Mutating a minibinder against a Streptomyces N-acetyltransferase domain-containing protein

The target was an N-acetyltransferase domain-containing protein from Streptomyces.

Target sequence: MTAMQTRHARPDDAAAVAGVHVRSWQVAFSGLVPQHYLDAMTPSREEPAWKTRIAAARWPALGVLVAETEAGIVGFAGFGPSEGIPAIAETGTLYAEPEVWGTGIGKQLMLATMATLERADYTQASNC

Starting binder sequence: SFVEEFLRKFFALDEESDEAILAFKEDAREALEELLKNGVDPDELDEIFAREGFPPMNEEGFKVILRSMVEEEDIDKLRLLRRRFKEMRMR

Predicted complex (target, then binder):
């Protein structure tokens, strides 16, 4: 069983986070959106936006968690206040490398997100 | 904005009946038409996606998703595409 730990994302993780996002898209949407679009996606084009998102973190209320193994970052989860109701948290983004799908990493990221949000004094968390 | 309203309505929708899926397809058609006519400020799009819990997505990627939803004729594939797009918020 591969050892996995969750931690706060840092701005220097943006390239790895972008990579996870691009590869998850390419696998998840294969056959559902045009292949030429999926083939054109690259981590480097997404990296600046991820760096900005990660740098905007306000722990524990808003942030990005990463799942890290000896091979590097294999997943991430984003969270923050709900639109229109700031006292309610949302756990809206969770991505993992296709190679680790079905290994429980997604559930562990979600559990870590919920534990983080419990420290943030939200009245409840909303899953979309 | 119309994009913001579409996303908010979409994430509030829990039903997967054929009627709900077809209504979702109509909403995607309207959102796509608005984007093609008027575009959207890239900074506004980033702000909306961040607020809705999406990873960053440029206008071209969003149009691709919407067009795929509008053009899909197989209801089971449309349901799958909707679910995958909704799961970008990982719910």
């Amino acid at each position: 069983m591969t050892a996995m730990q969750t931690r706060h994302a840092r701005p220097d993780d943006a390239a790895a986070v972008a990579g996870v996002h691009v590869r998850s898209w390419q696998v998840a949407f294969s056959g559902l959106v045009p292949q030429h679009y999926l083939d054109a996606m690259t981590p480097s084009r997404e990296e600046p936006a991820w760096k900005t998102r990660i740098a905007a973190a306000r722990w524990p209320a808003l942030g990005v968690l990463v799942a890290e193994t000896e091979a590097g970052i294999v997943g991430f989860a984003g969270f923050g206040p709900s639109e229109g109701i700031p006292a309610i948290a949302e756990t809206g983004t969770l991505y993992a490398e296709p190679e680790v799908w079905g290994t429980g990493i997604g559930k562990q990221l979600m559990l870590a997100t919920m534990a983080t949000l419990e420290r943030a004094d939200y009245t409840q968390a909303s899953n979309c | 904005s119309f994009v913001e309203e579409f996303l908010r309505k979409f994430f509030a929708l829990d039903e997967e009946s054929d009627e709900a899926i077809l209504a979702f397809k109509e909403d995607a058609r309207e959102a796509l038409e608005e984007l093609l006519k008027n575009g959207v400020d890239p900074d506004e799009l980033d702000e909306i996606f961040a607020r809705e819990g999406f990873p960053p997505m440029n206008e071209e990627g969003f149009k691709v998703i919407l067009r795929s939803m509008v053009e899909e004729e197989d209801i089971d594939k449309l349901r799958l595409l909707r679910r995958r797009f909704k799961e970008m918020r990982m719910r």

All structures, and all judgments of whether binding rose, fell or held steady, were computed rather than measured.

Trial 1. The starting binder, the first template, received R to L at position 8, N to M at position 58 and R to W at position 89. The variant underperformed in silico. Neither binder could be placed reliably on the target, so no contacts explained the effect of these helix 1 and loop mutations.

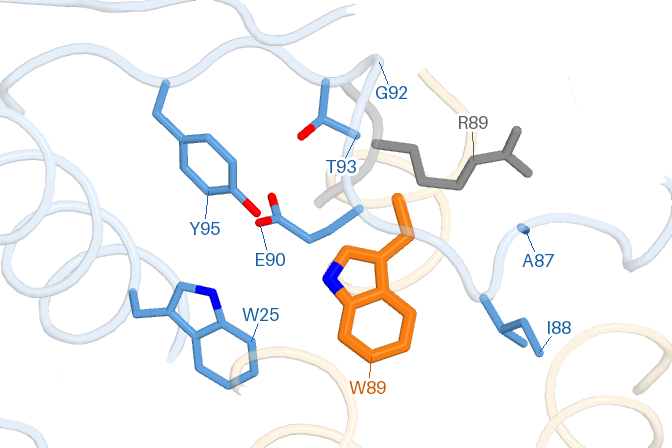
R to W at position 89 near target W25, E90, T93 and Y95, with the old side chain gray, the new one orange and target residues blue. Only one of the repeated predictions is pictured each time, with dashes for its possible hydrogen bonds; the text follows the consensus of the predictions, so the two can differ.

Trial 2. D to E at position 46, in helix 3, and R to M at position 82, in helix 5, came out behind the template in the prediction. The binding mode again remained unresolved, leaving the result unexplained, and the starting binder was kept.

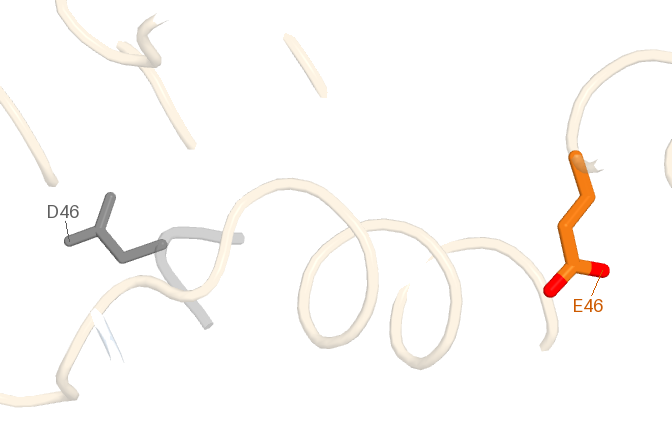
D to E at position 46, with the old binder overlaid on the new pose.

Trial 3. D to E at position 46, now paired with P to A at position 55, gave a large predicted gain. A well-defined complex emerged, in which binder E46 formed a salt bridge with target R53 and the binder's loop residue A55 rested against target H21 and W50. Glutamate reaches one methylene farther than aspartate, while alanine frees the backbone from the proline ring and offers a methyl group to aromatic neighbors. Either effect may have helped, although trial 2 showed that E46 did not guarantee a gain. Both mutations were carried into the new template.

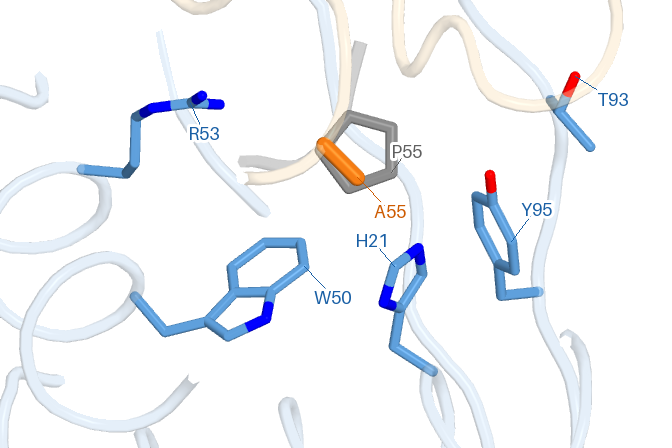
P to A at position 55 with target H21, W50 and R53.

Trial 4. F to K at position 54 and M to L at position 57 underperformed the new template by a wide margin in silico. In this binder loop, F54 had made a backbone hydrogen bond to target R53, and M57 had grazed target W25. The variant had no dependable placement. Since lysine can supply the same backbone bond, the cause may have been a change in the loop's shape or packing.

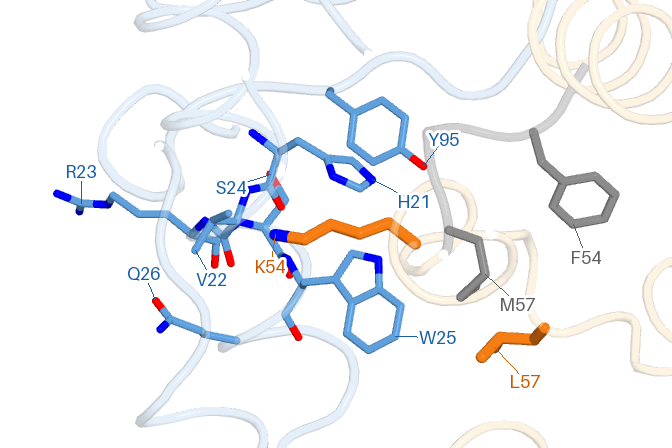
F to K at position 54 and M to L at position 57, overlaid on the earlier pose near target H21 and W25.

Trial 5. E to Q at position 46, R to D at position 51 and R to K at position 89 produced a large predicted loss. The three original residues had formed salt bridges with target R53, E83 and E90, respectively, and binder R89 had also bonded through its backbone to target T93. The variant's contacts could not be assigned. Neutralizing one helix 3 charge and reversing another plausibly spoiled the electrostatic match, while the lysine in the terminal loop kept its charge but had less reach.

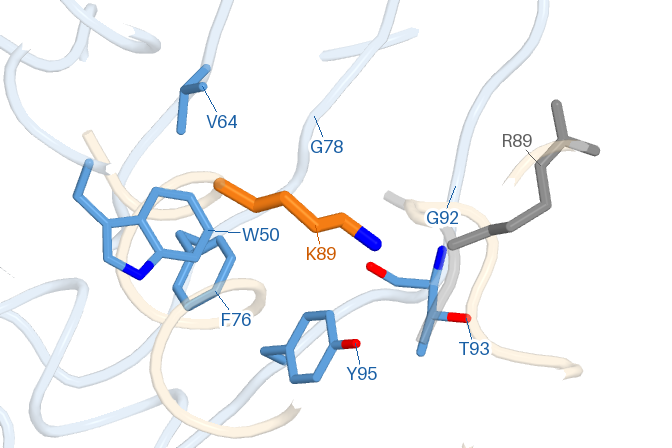
R to K at position 89, overlaid on the earlier pose near target G92, T93 and Y95.

Trial 6. With A to L at position 55 and M to H at position 90, the binder came out far behind in the prediction. Both loop residues had leaned on target W50, with A55 also meeting target H21. Binder M90 had additionally touched target G78 and shared a main-chain hydrogen bond with target G92. No convincing complex remained. Leucine may have crowded the aromatic rings, and histidine may have been too polar or rigid to replace methionine.

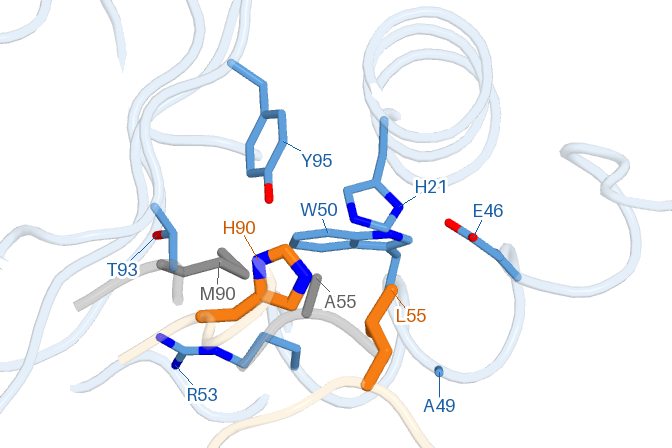
A to L at position 55 and M to H at position 90 with target H21 and W50.

Trial 7. V to I at position 64, M to F at position 88 and M to S at position 90 greatly underperformed in silico. Binder V64, in helix 4, had lain against target V33 and Y37. In the terminal loop, M88 had covered target W25 and F29, and M90 target W50. The variant's orientation was uncertain. Added bulk at the first two positions or lost nonpolar surface at the third could have been responsible.

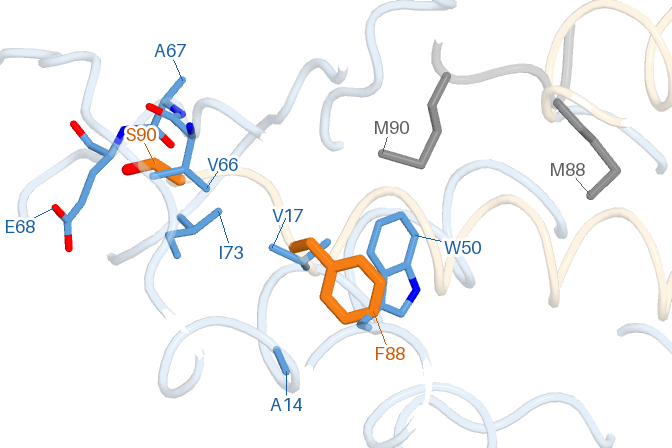
M to F at position 88 and M to S at position 90, overlaid on the earlier pose near target V17, W50 and V66.

Trial 8. K to W at position 77 and R to K at position 91 led to a steep predicted loss. Binder K77, in helix 5, had only brushed target G31 and L32. The terminal R91 had stretched along target F79, G80, E90 and T91 and hydrogen-bonded to the backbone of target P81. The variant could not be positioned with confidence. Arginine's flat guanidinium group may have mattered beyond its charge, though the bulky tryptophan could also have interfered.

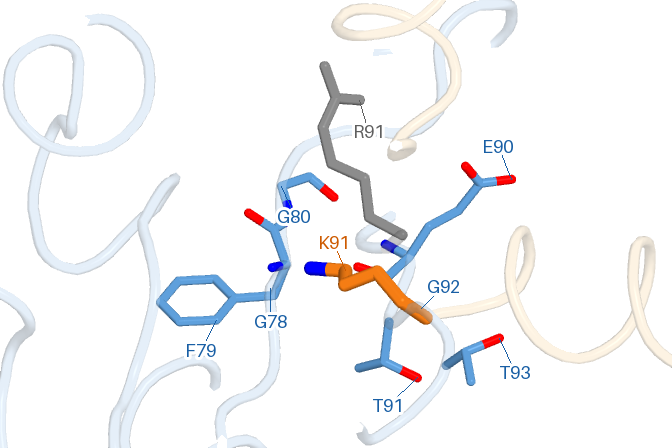
R to K at position 91, overlaid on the earlier pose near target F79, G80 and E90.

Trial 9. The mutations were L to F at position 81, R to L at position 84 and R to T at position 91, and the prediction put them far behind the template. In helix 5, binder L81 and R84 had both contacted target F29, and R84 had hydrogen-bonded to the backbone of target A28. No clear binding mode survived. Leucine cannot donate that side-chain bond, and threonine was probably too short to reproduce the bond from binder R91 to target P81.

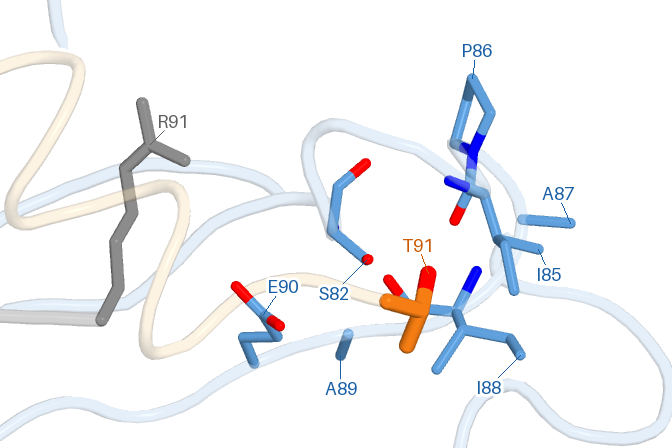
R to T at position 91, overlaid on the earlier pose near target S82, A89 and E90.

Trial 10. R to M at position 84 and M to E at position 88 brought a large predicted loss. The variant lacked a reliable placement, so only the old contacts offered clues. Methionine could not replace the hydrogen bond from binder R84 to target A28. Glutamate would have put a charge where binder M88 had met target W25 and F29, a nonpolar setting that offers little compensation for stripping water from a carboxylate.

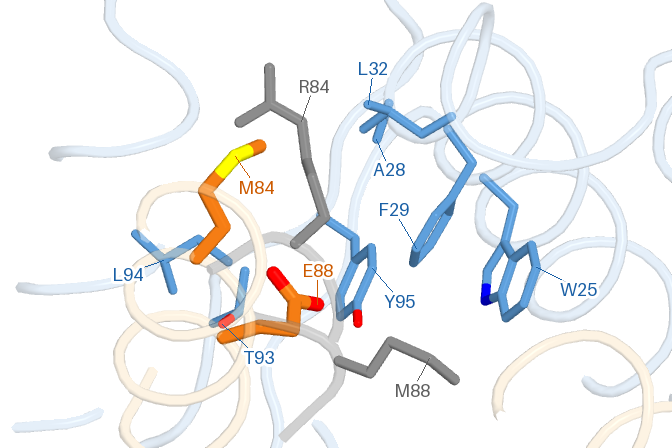
R to M at position 84 and M to E at position 88, overlaid on the earlier pose near target W25, A28 and F29.

Trial 11. A variant carrying E to R at position 60, E to M at position 87 and M to I at position 88 underperformed severely in silico. Binder E60, in helix 4, had rested on target Y37, and binder E87, in helix 5, had made a backbone hydrogen bond to target T93. The new contacts were indeterminate. Branched isoleucine may have fitted target W25 and F29 less well than flexible methionine, a reading consistent with trials 7 and 10, although position 88 had not been changed alone.

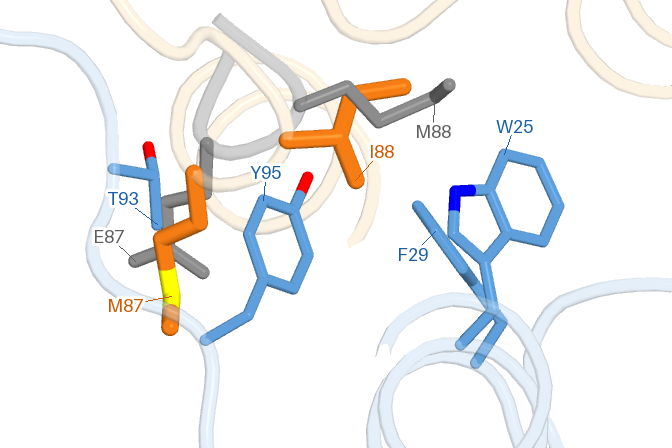
E to M at position 87 and M to I at position 88 with target W25, F29, T93 and Y95.

Trial 12. L to W at position 80, F to I at position 85 and E to D at position 87, all in helix 5, came out far behind in the prediction. Binder L80 had sat against target L32, F85 had lightly touched target F29, and E87 had reached target T93 through a backbone bond. The variant found no settled orientation. Tryptophan may have been too large beside target L32, or isoleucine and aspartate may have supported the helix less well.

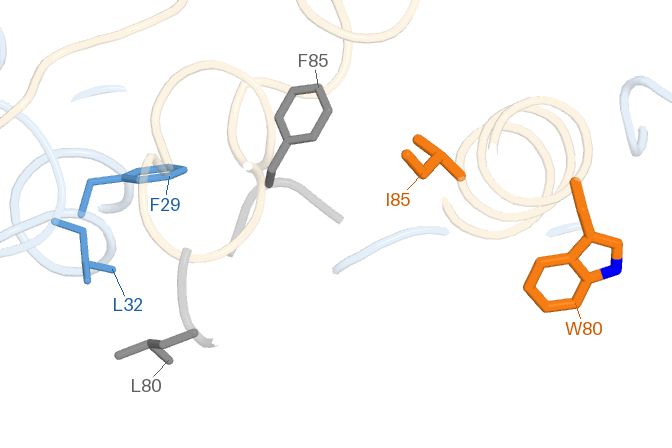
L to W at position 80 and F to I at position 85, overlaid on the earlier pose near target F29 and L32.

Trial 13. A to Q at position 55 and I to Y at position 65 resulted in a large predicted loss. Binder A55 had fitted against target H21 and W50, and binder I65, in helix 4, against target W25 and F29. No trustworthy complex was obtained. Both mutations enlarged side chains already touching aromatic rings, which suggested crowding, as with leucine at position 55 in trial 6.

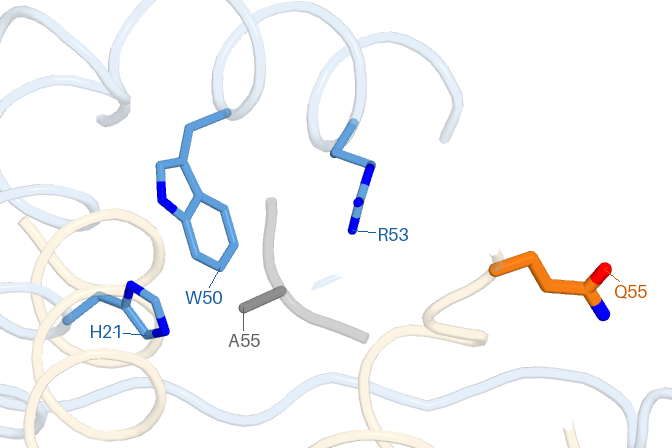
A to Q at position 55, overlaid on the earlier pose near target H21, W50 and R53.

Trial 14. F to K at position 11, L to Q at position 80 and R to M at position 82 greatly outperformed the template in silico. In helix 1, binder K11 just reached target E83, whereas F11 had made no lasting contact. Binder Q80 kept leucine's contact with target L32, and position 82 had no steady partner before or after. Elsewhere, binder R8 gained a salt bridge with target E83, while binder L81 and F85 settled onto target L32 and F29, respectively. Three interactions disappeared: the packing of binder S68 against target V33, the backbone bond of binder M88 to target Y95, and the salt bridge of binder R89 with target E90. The benefit may therefore have come from a shift of the wider interface, and no single mutation could be credited. All three entered the template.

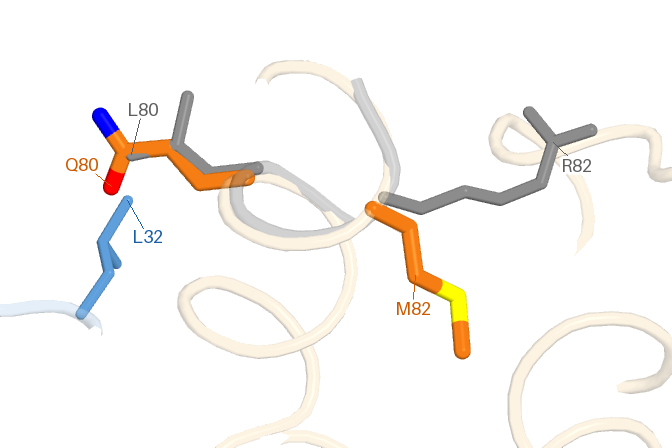
L to Q at position 80 and R to M at position 82 with target L32.

Trial 15. E to S at position 16 and K to R at position 86 fell far behind the updated template in the prediction. Neither binder E16, in a loop, nor K86, in helix 5, had contacted the target consistently, yet the variant could no longer be placed reliably. The contacts did not explain this result.

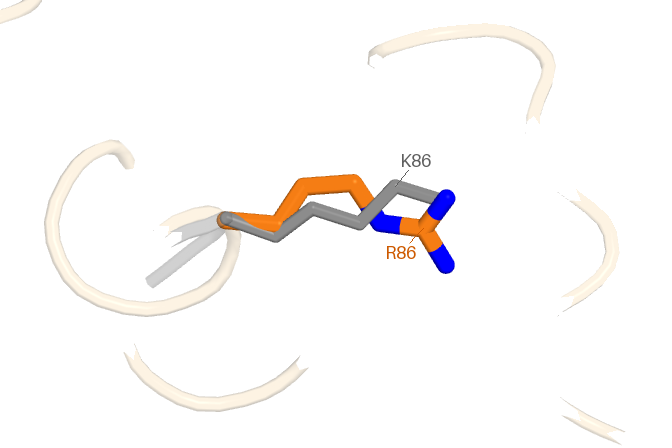
K to R at position 86, overlaid on the earlier pose.

Trial 16. L to F at position 13, R to D at position 51 and E to L at position 59 gave a large predicted loss. Binder positions 13, in a loop, and 59, in helix 4, had no persistent target contact before or after, and position 51 only skimmed target E83 in both designs. Binder R84 gained contact with target L32, but binder R8 lost its salt bridge to target E83, and binder E60 lost both its packing against target Y37 and its salt bridge to target R45. Aspartate may have repelled target E83, as was also possible in trial 5. The template was kept.

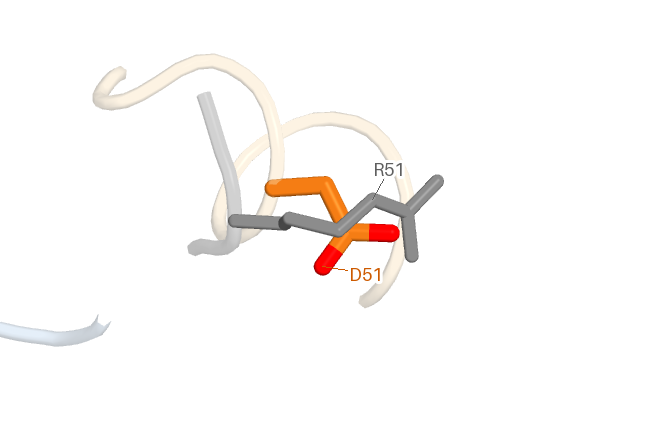
R to D at position 51, with the old binder overlaid on the new pose.

The best design overall came from trial 14. It carried E46 and A55 from trial 3 together with K11, Q80 and M82, came out far ahead of the starting binder in the prediction, and had a confidently modelled interface.

Final binder sequence: SFVEEFLRKFKALDEESDEAILAFKEDAREALEELLKNGVDPDELEEIFAREGFAPMNEEGFKVILRSMVEEEDIDKLRQLMRRFKEMRMR

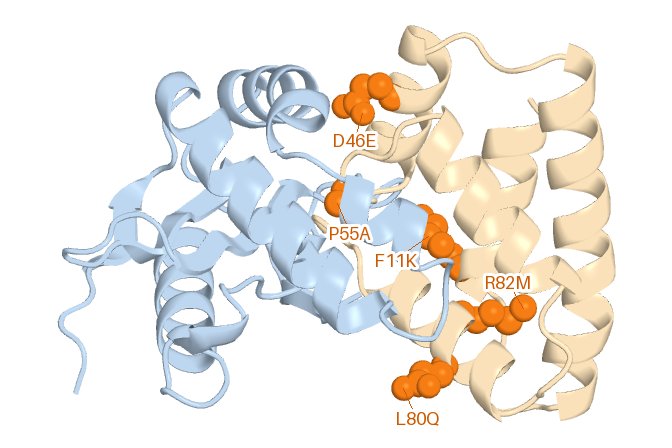
The whole final complex, with the target pale blue, the binder pale orange and side chains that differ from the start as orange spheres.

The predictions favored a binder that covered the target's nonpolar surface with closely fitted side chains. Binder M57, I65, L81, F85 and M88 gathered around target W25 and F29, and binder V64 met target V33 and Y37. Target W50 was served by a small alanine at binder position 55, the neighboring P56 and a flexible methionine at position 90. Beside target L32, binder position 80 accommodated either leucine or glutamine.

Around this packing, the predictions favored complementary charges: binder R8 with target E83, binder E46 with target R53, and binder E60 with target R45. The match was imperfect, since binder E52 remained close to the like-charged target E83. Long hydrogen-bond donors, binder R84 and R91, reached the target backbone at A28 and P81, while backbone hydrogen bonds tied binder E87, R89 and M90 to target T93, Y95 and F79.

The predictions disfavored variants with larger side chains at binder positions 55 and 65, an acid at position 51, or replacements for M88, M90, R84 and R91, including seemingly conservative ones. Because every trial combined mutations, these preferences remained inferences about individual positions.